The target is an RNA binding protein from Cystobacterineae: MPLNGKQRRALRAKGHHLEPVVIVGQSGVTEGLLSAVEQALKDHELIKVKINEGPETRHEAADRLAEGTSSELAQLLGRTALLFKARKKDSAFDDITGHSTQSPREPKPAARRPAARKSGARKSAPRRKSPTR

The starting design is a 93-residue minibinder: PSEEFLRAQAAYLAEKVRDELADLGDPAELAEAIYFILFQAFWRLRRRRGLSKEEAYEVVRRVFSLVRERVPIDPRIASAAMEQLREYVRRLQ

This is the structural model for those sequences.
Amino acid sequence: MPLNGKQRRALRAKGHHLEPVVIVGQSGVTEGLLSAVEQALKDHELIKVKINEGPETRHEAADRLAEGTSSELAQLLGRTALLFKARKKDSAFDDITGHSTQSPREPKPAARRPAARKSGARKSAPRRKSPTR
Amino acid sequence: PSEEFLRAQAAYLAEKVRDELADLGDPAELAEAIYFILFQAFWRLRRRRGLSKEEAYEVVRRVFSLVRERVPIDPRIASAAMEQLREYVRRLQ
């Protein structure tokens, strides 16, 4: 299901403090890069990809990233693409996607309040690895 | 493509355009955001329906005409977005 506007805005808010986890280099959006992005989406569901270089324009690269990983492009801001793909189960984003009707049992301490909001800036207390907690 | 398909695409894109109009005030930023919406629609047609660049462009043009009937877009902004897509497609191999 494509994201609606409310979902995109919520994901943009949660993604505001993320650091890019993958960088598009001189070879552009290759199959190897797509495999890396797919794995990052599986691990984190919401990621930033920086489009530094490559033969594609930033619009072409962003579109290929989303299409090649079957993810949603929540934002293209400058040369940074915010990509989202919820896991089929154990998604940290069910409150946005409406995928699960199960009320989360007291989420693990960080899961319900990922650093996407920000008291913390990633700089002062680096997120453990991803918005998964 | 059928009239039903065109209207469904227009409804979908109109929602995305309305969201950008609500979020952005700057005309240049709006034109680029709308351009990207059209850009993604163009490539989806190319990939999923196998349309030539000319066919996909014409479908997007028709769909955007329907969007403009439903969403109040400044004509200069709408024209800028569509012209940017036209120029991209002309250069595309």

The target's site includes a basic helical patch (R8, R9, R12), another helix bearing R58, H59 and the acidic E60, D63 and E67, and strand residues L73, Q75 and L76. Every structure and outcome here is computed, not measured in a lab. Each mutant is compared with its parent, the best design so far. Mutations are always in the binder, and target residues are identified as such.

Q: Where does D23E stand relative to the starting design in predicted binding?

A: Ahead, so it becomes the parent. On helix 1, both aspartate and glutamate only graze target R12. A longer acid may reach toward that positive charge more easily, but the contacts show no clear cause.

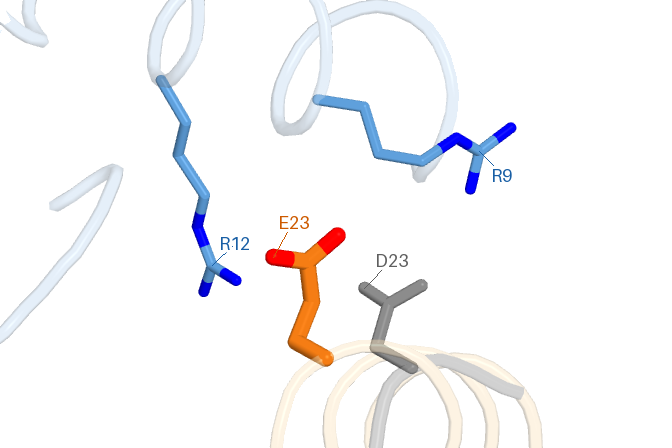
D23E beside target R9 and R12, with the old side chain gray, the new one orange and target residues blue. Here and below, any dashes link polar atoms that lie close in one sampled model; the text follows the consensus of the predictions, so the two can differ.

Q: Would the F39H mutant be expected to lose grip on the target?

A: Yes, badly. F39, on helix 2, rests against target H59, E60 and D63, whereas the mutant has no reliable modelled placement. The smaller, more polar histidine probably cannot reproduce that packing.

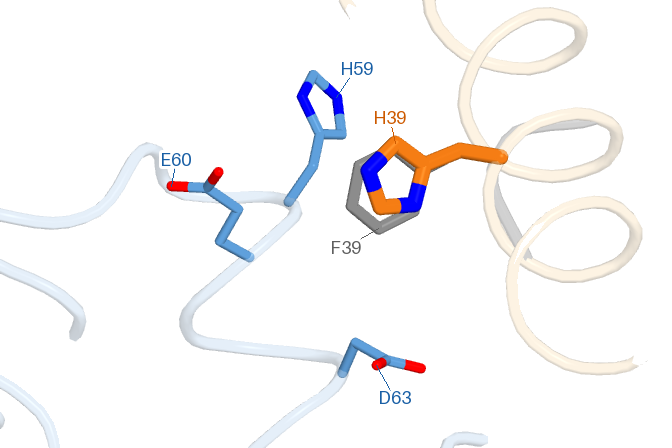
F39H laid onto the parent's pose, with target H59, E60 and D63.

Q: Is predicted binding lower or higher after R48W?

A: Much lower. R48, on helix 2, has no consistent target contact, yet tryptophan leaves the binder's placement uncertain. The contacts do not explain this.

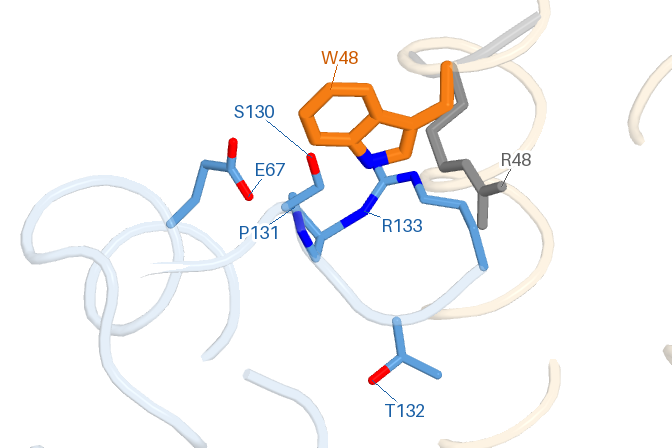
R48W laid onto the parent's pose, with target E67 and S130 through R133.

Q: Where does Q40R rank against the parent in modelled binding?

A: Ahead, and it is carried forward with D23E. Q40, on helix 2, only brushes target L73. In a shifted pose, arginine packs against target L73 and D63 and forms salt bridges to target D63 and E67. Its length and positive charge appear to suit this acidic patch.

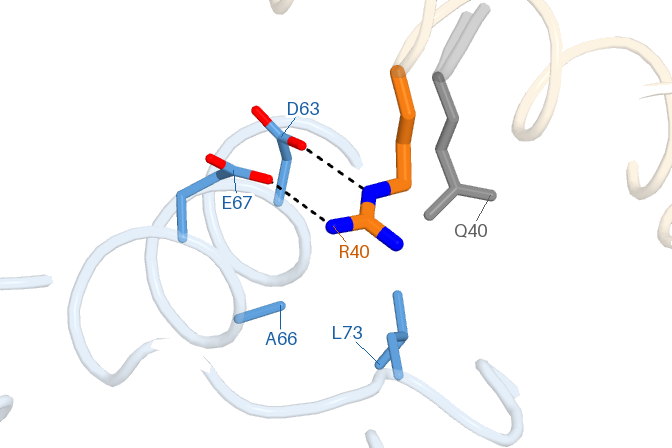
Q40R with target D63, A66, E67 and L73.

Q: Is the F39I mutant predicted to lose grip?

A: Yes, by a wide margin. The ring's packing against target H59, E60 and D63 gives way to an uncertain pose. Isoleucine is hydrophobic but branched, suggesting that hydrophobicity alone cannot replace a broad, flat ring.

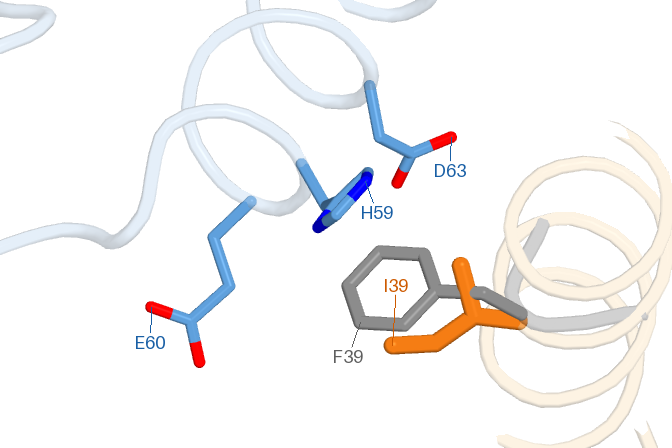
F39I laid onto the parent's pose, with target H59, E60 and D63.

Q: Does computed binding fall or rise with E23K?

A: It falls steeply. In the current parent, E23 forms a salt bridge with target R12. Lysine finds no lasting partner, the pose moves, and binder R40 loses its bridge to target E67. Repulsion from the basic patch is a likely cause.

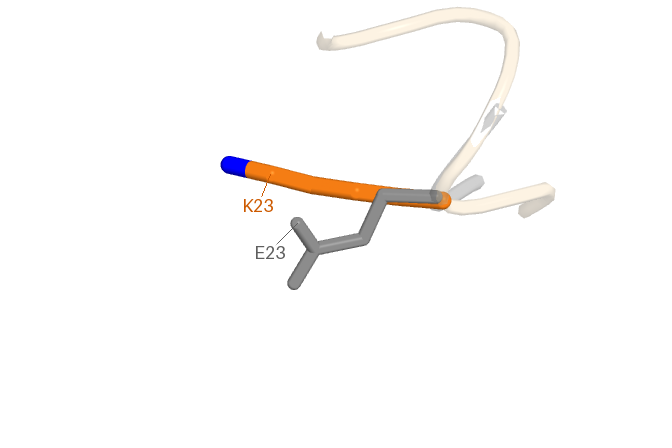
E23K with the old binder laid onto the new pose.

Q: How does F39G compare with the parent in predicted binding?

A: Far behind. Glycine removes the side chain that lay against target H59, E60 and D63. The binder sits differently, with G39 just skimming target P55, so the ring probably helps set its orientation.

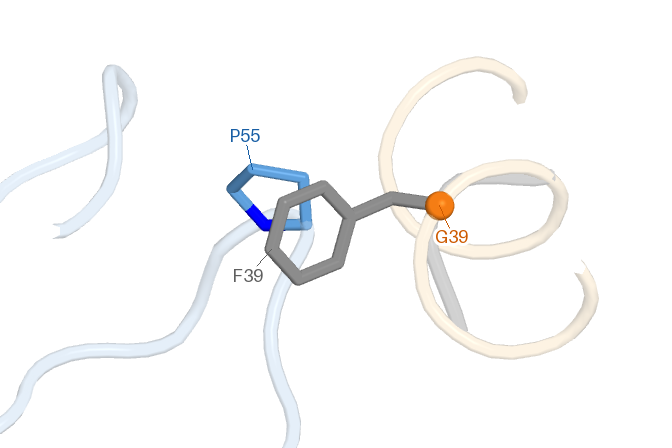
F39G with target P55, the old binder laid onto the new pose.

Q: Would E15L loosen the modelled grip?

A: No, it stays about the same, and the parent is retained. E15, on helix 1, hydrogen-bonds to the backbone of target G5. Leucine makes no stable contact in its shifted pose, so this bond seems dispensable.

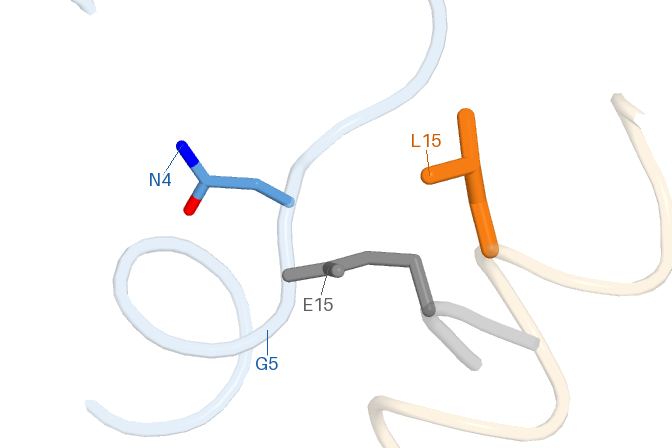
E15L with target N4 and G5.

Q: Is expected affinity lower or higher after R40E?

A: Far lower. R40 bridges to target D63 and E67, while glutamate yields no dependable pose. An acid facing those acids is probably repelled, which fits the earlier gain from arginine.

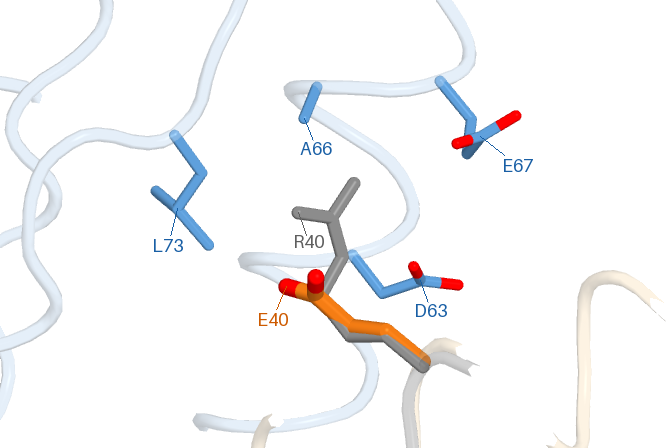
R40E laid onto the parent's pose, with target D63, A66, E67 and L73.

Q: Where does K16R stand against the parent in predicted binding?

A: Far behind. K16, on helix 1, lies near the similarly charged target R8, and the mutant cannot be placed with confidence. Arginine's bulkier charged group may be harder to accommodate there.

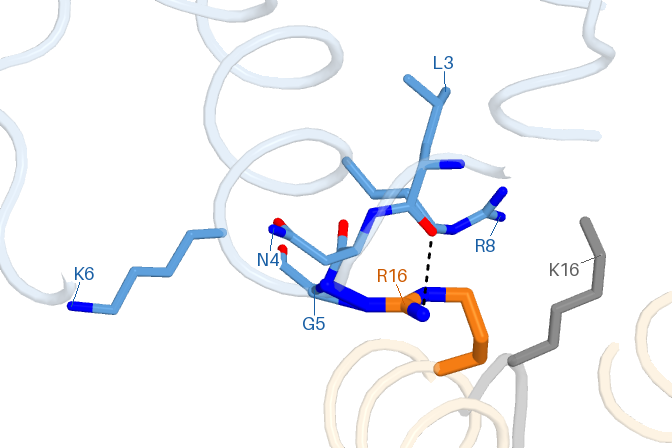
K16R with target L3 through K6 and R8.

Q: Would R47K be expected to weaken the binder's hold?

A: Yes, it would. R47, on helix 2, forms salt bridges with target D63 and E67 and packs against the latter. Lysine keeps only the bridge to target D63, perhaps because its shorter reach and compact tip cannot span both acids.

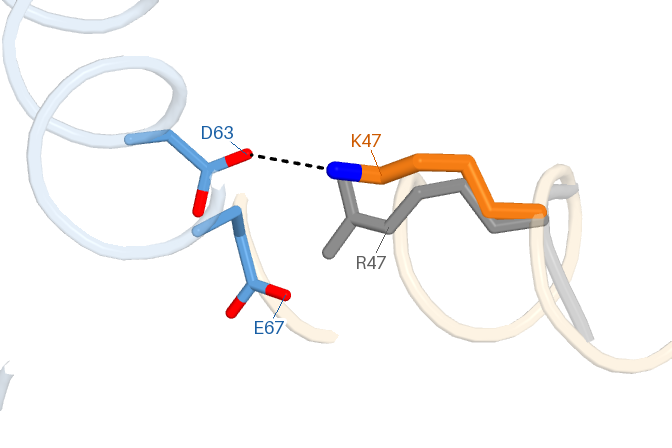
R47K with target D63 and E67, the old binder laid onto the new pose.

Q: Is modelled binding lower or higher after E32L?

A: Much lower. E32, on helix 2, makes a salt bridge to target R58 and a hydrogen bond to target H59, and leucine can supply neither. As the pose shifts, binder R44 and R47 gain contacts with target E67 while binder R40 loses its bridge there.

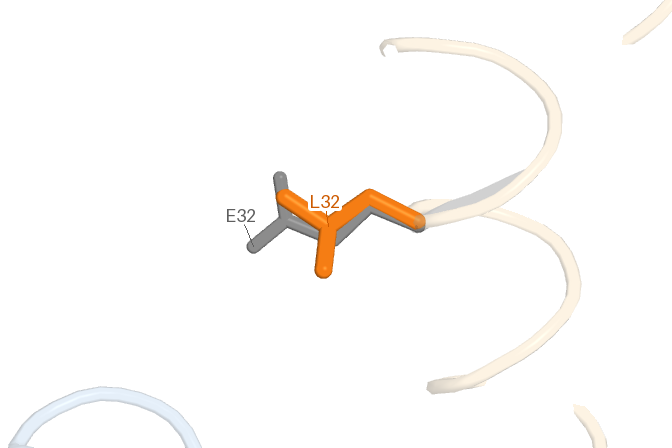
E32L with the old binder laid onto the new pose.

Q: How does Y35N rank beside the parent in computed binding?

A: Far behind. Y35, on helix 2, leans on target H59, and asparagine leaves the pose unresolved. This small polar group probably offers too little packing surface.

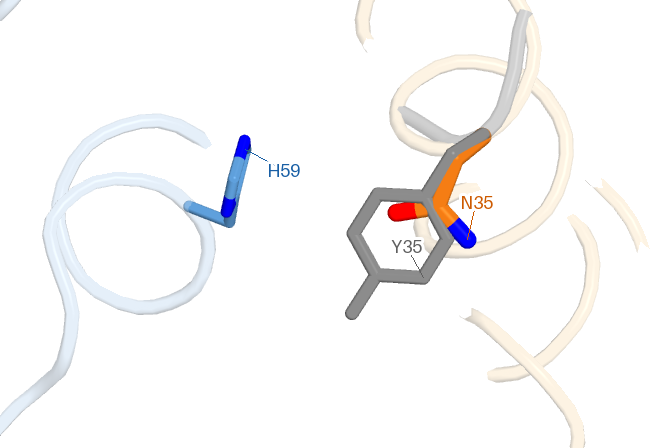
Y35N laid onto the parent's pose, with target H59.

Q: Would the D19V mutant be predicted to lose grip?

A: Yes, severely. D19, on helix 1, forms salt bridges with target R8 and R9. Valine gives no convincing placement, presumably because those charges lose their partner.

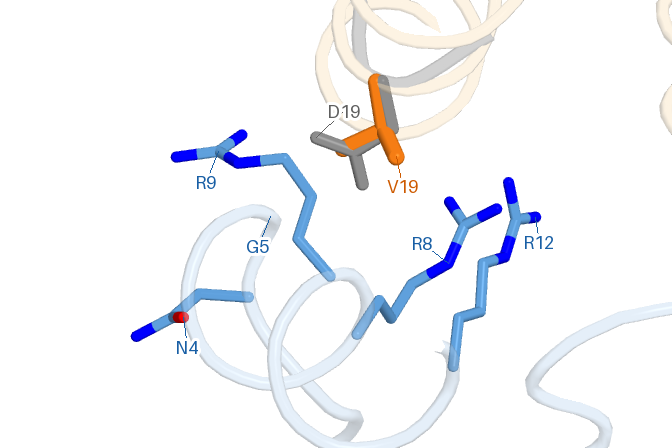
D19V laid onto the parent's pose, with target R8, R9 and R12.

Q: Is predicted binding lower or higher when F39H is tried on the current parent?

A: Much lower again. The packing against target H59, E60 and D63 once more gives way to an uncertain pose. The R40 salt bridges acquired since the earlier attempt apparently cannot compensate.

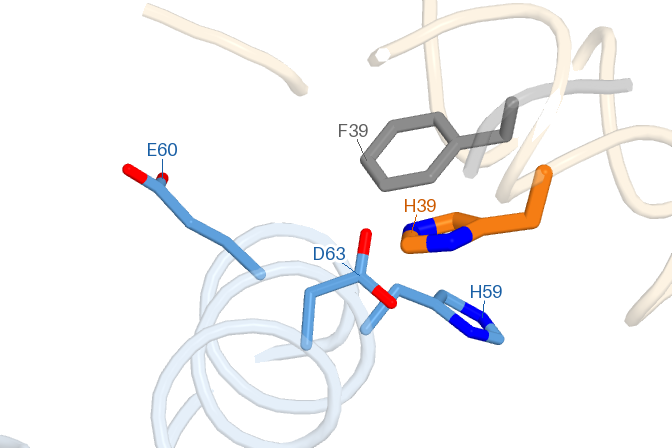
F39H with target H59, E60 and D63.

Q: Where does Y35L stand relative to the parent in expected affinity?

A: Far behind. Tyrosine lies against target H59, but leucine, like asparagine, gives no trustworthy pose. Together these mutants suggest that the aromatic ring matters more than hydrophobicity alone.

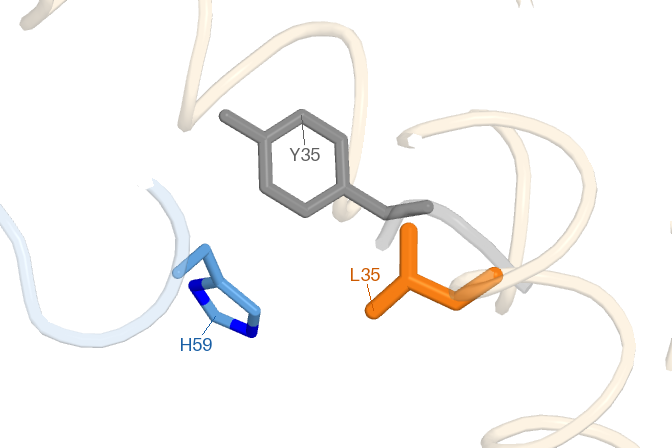
Y35L with target H59.

Q: Would E32D loosen the predicted grip?

A: No, it tightens, and this mutant becomes the parent. Aspartate keeps the salt bridge to target R58 and the hydrogen bond to target H59, though it no longer packs against that histidine. The shorter acid may hold these bonds with less flexibility, but the contacts alone do not explain the gain.

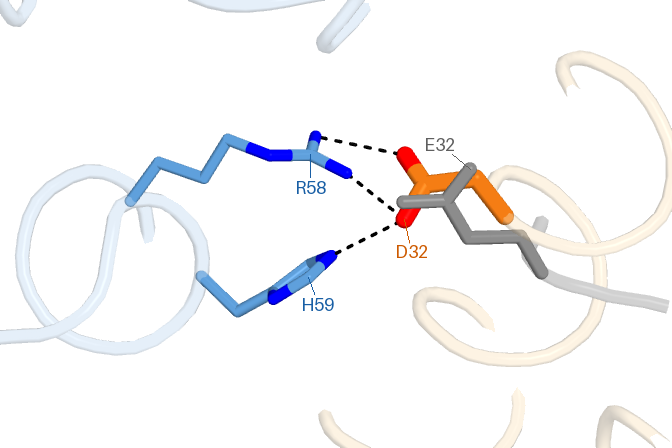
E32D with target R58 and H59.

Q: Does computed binding fall or rise after F36S?

A: It falls sharply. F36, on helix 2, nestles among target H59, A62, L73 and L76. Serine instead hydrogen-bonds to target D63, and binder E23 loses its hydrogen bond to target Q75. The new polar contact seems a poor exchange for largely hydrophobic packing.

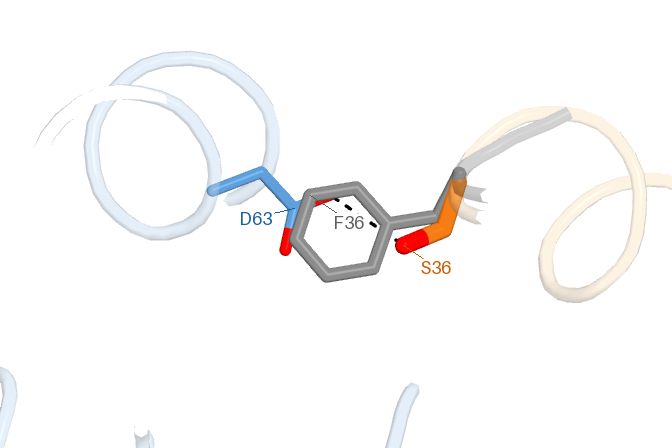
F36S with target D63, the old binder laid onto the new pose.

The best design carries D23E, E32D and Q40R. Its interface is modelled with confidence, and it is predicted to bind far better than the start.

Its sequence is: PSEEFLRAQAAYLAEKVRDELAELGDPAELADAIYFILFRAFWRLRRRRGLSKEEAYEVVRRVFSLVRERVPIDPRIASAAMEQLREYVRRLQ

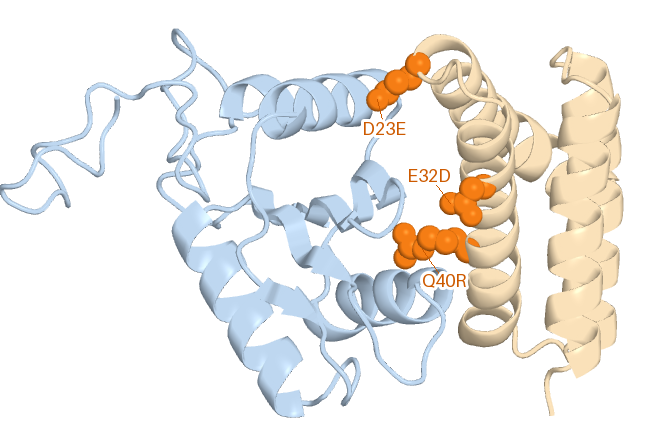
The final complex, with the target pale blue, the binder pale orange and the D23E, E32D and Q40R side chains as orange spheres.

The predictions favor an aromatic center flanked by complementary charges. Binder Y35, F36 and F39 gather around target H59, with F36 also covering target L73 and L76. Acidic binder D19, E20 and E23 meet the target's R8, R9 and R12 patch, a short acid at binder position 32 pairs with target R58, and binder arginines at 40 and 47 span target D63 and E67.

The predictions disfavor smaller or nonaromatic replacements for the central rings, and removing or reversing the paired charges. Even K16R and R47K, which preserve charge, are best avoided, as is tryptophan at binder position 48.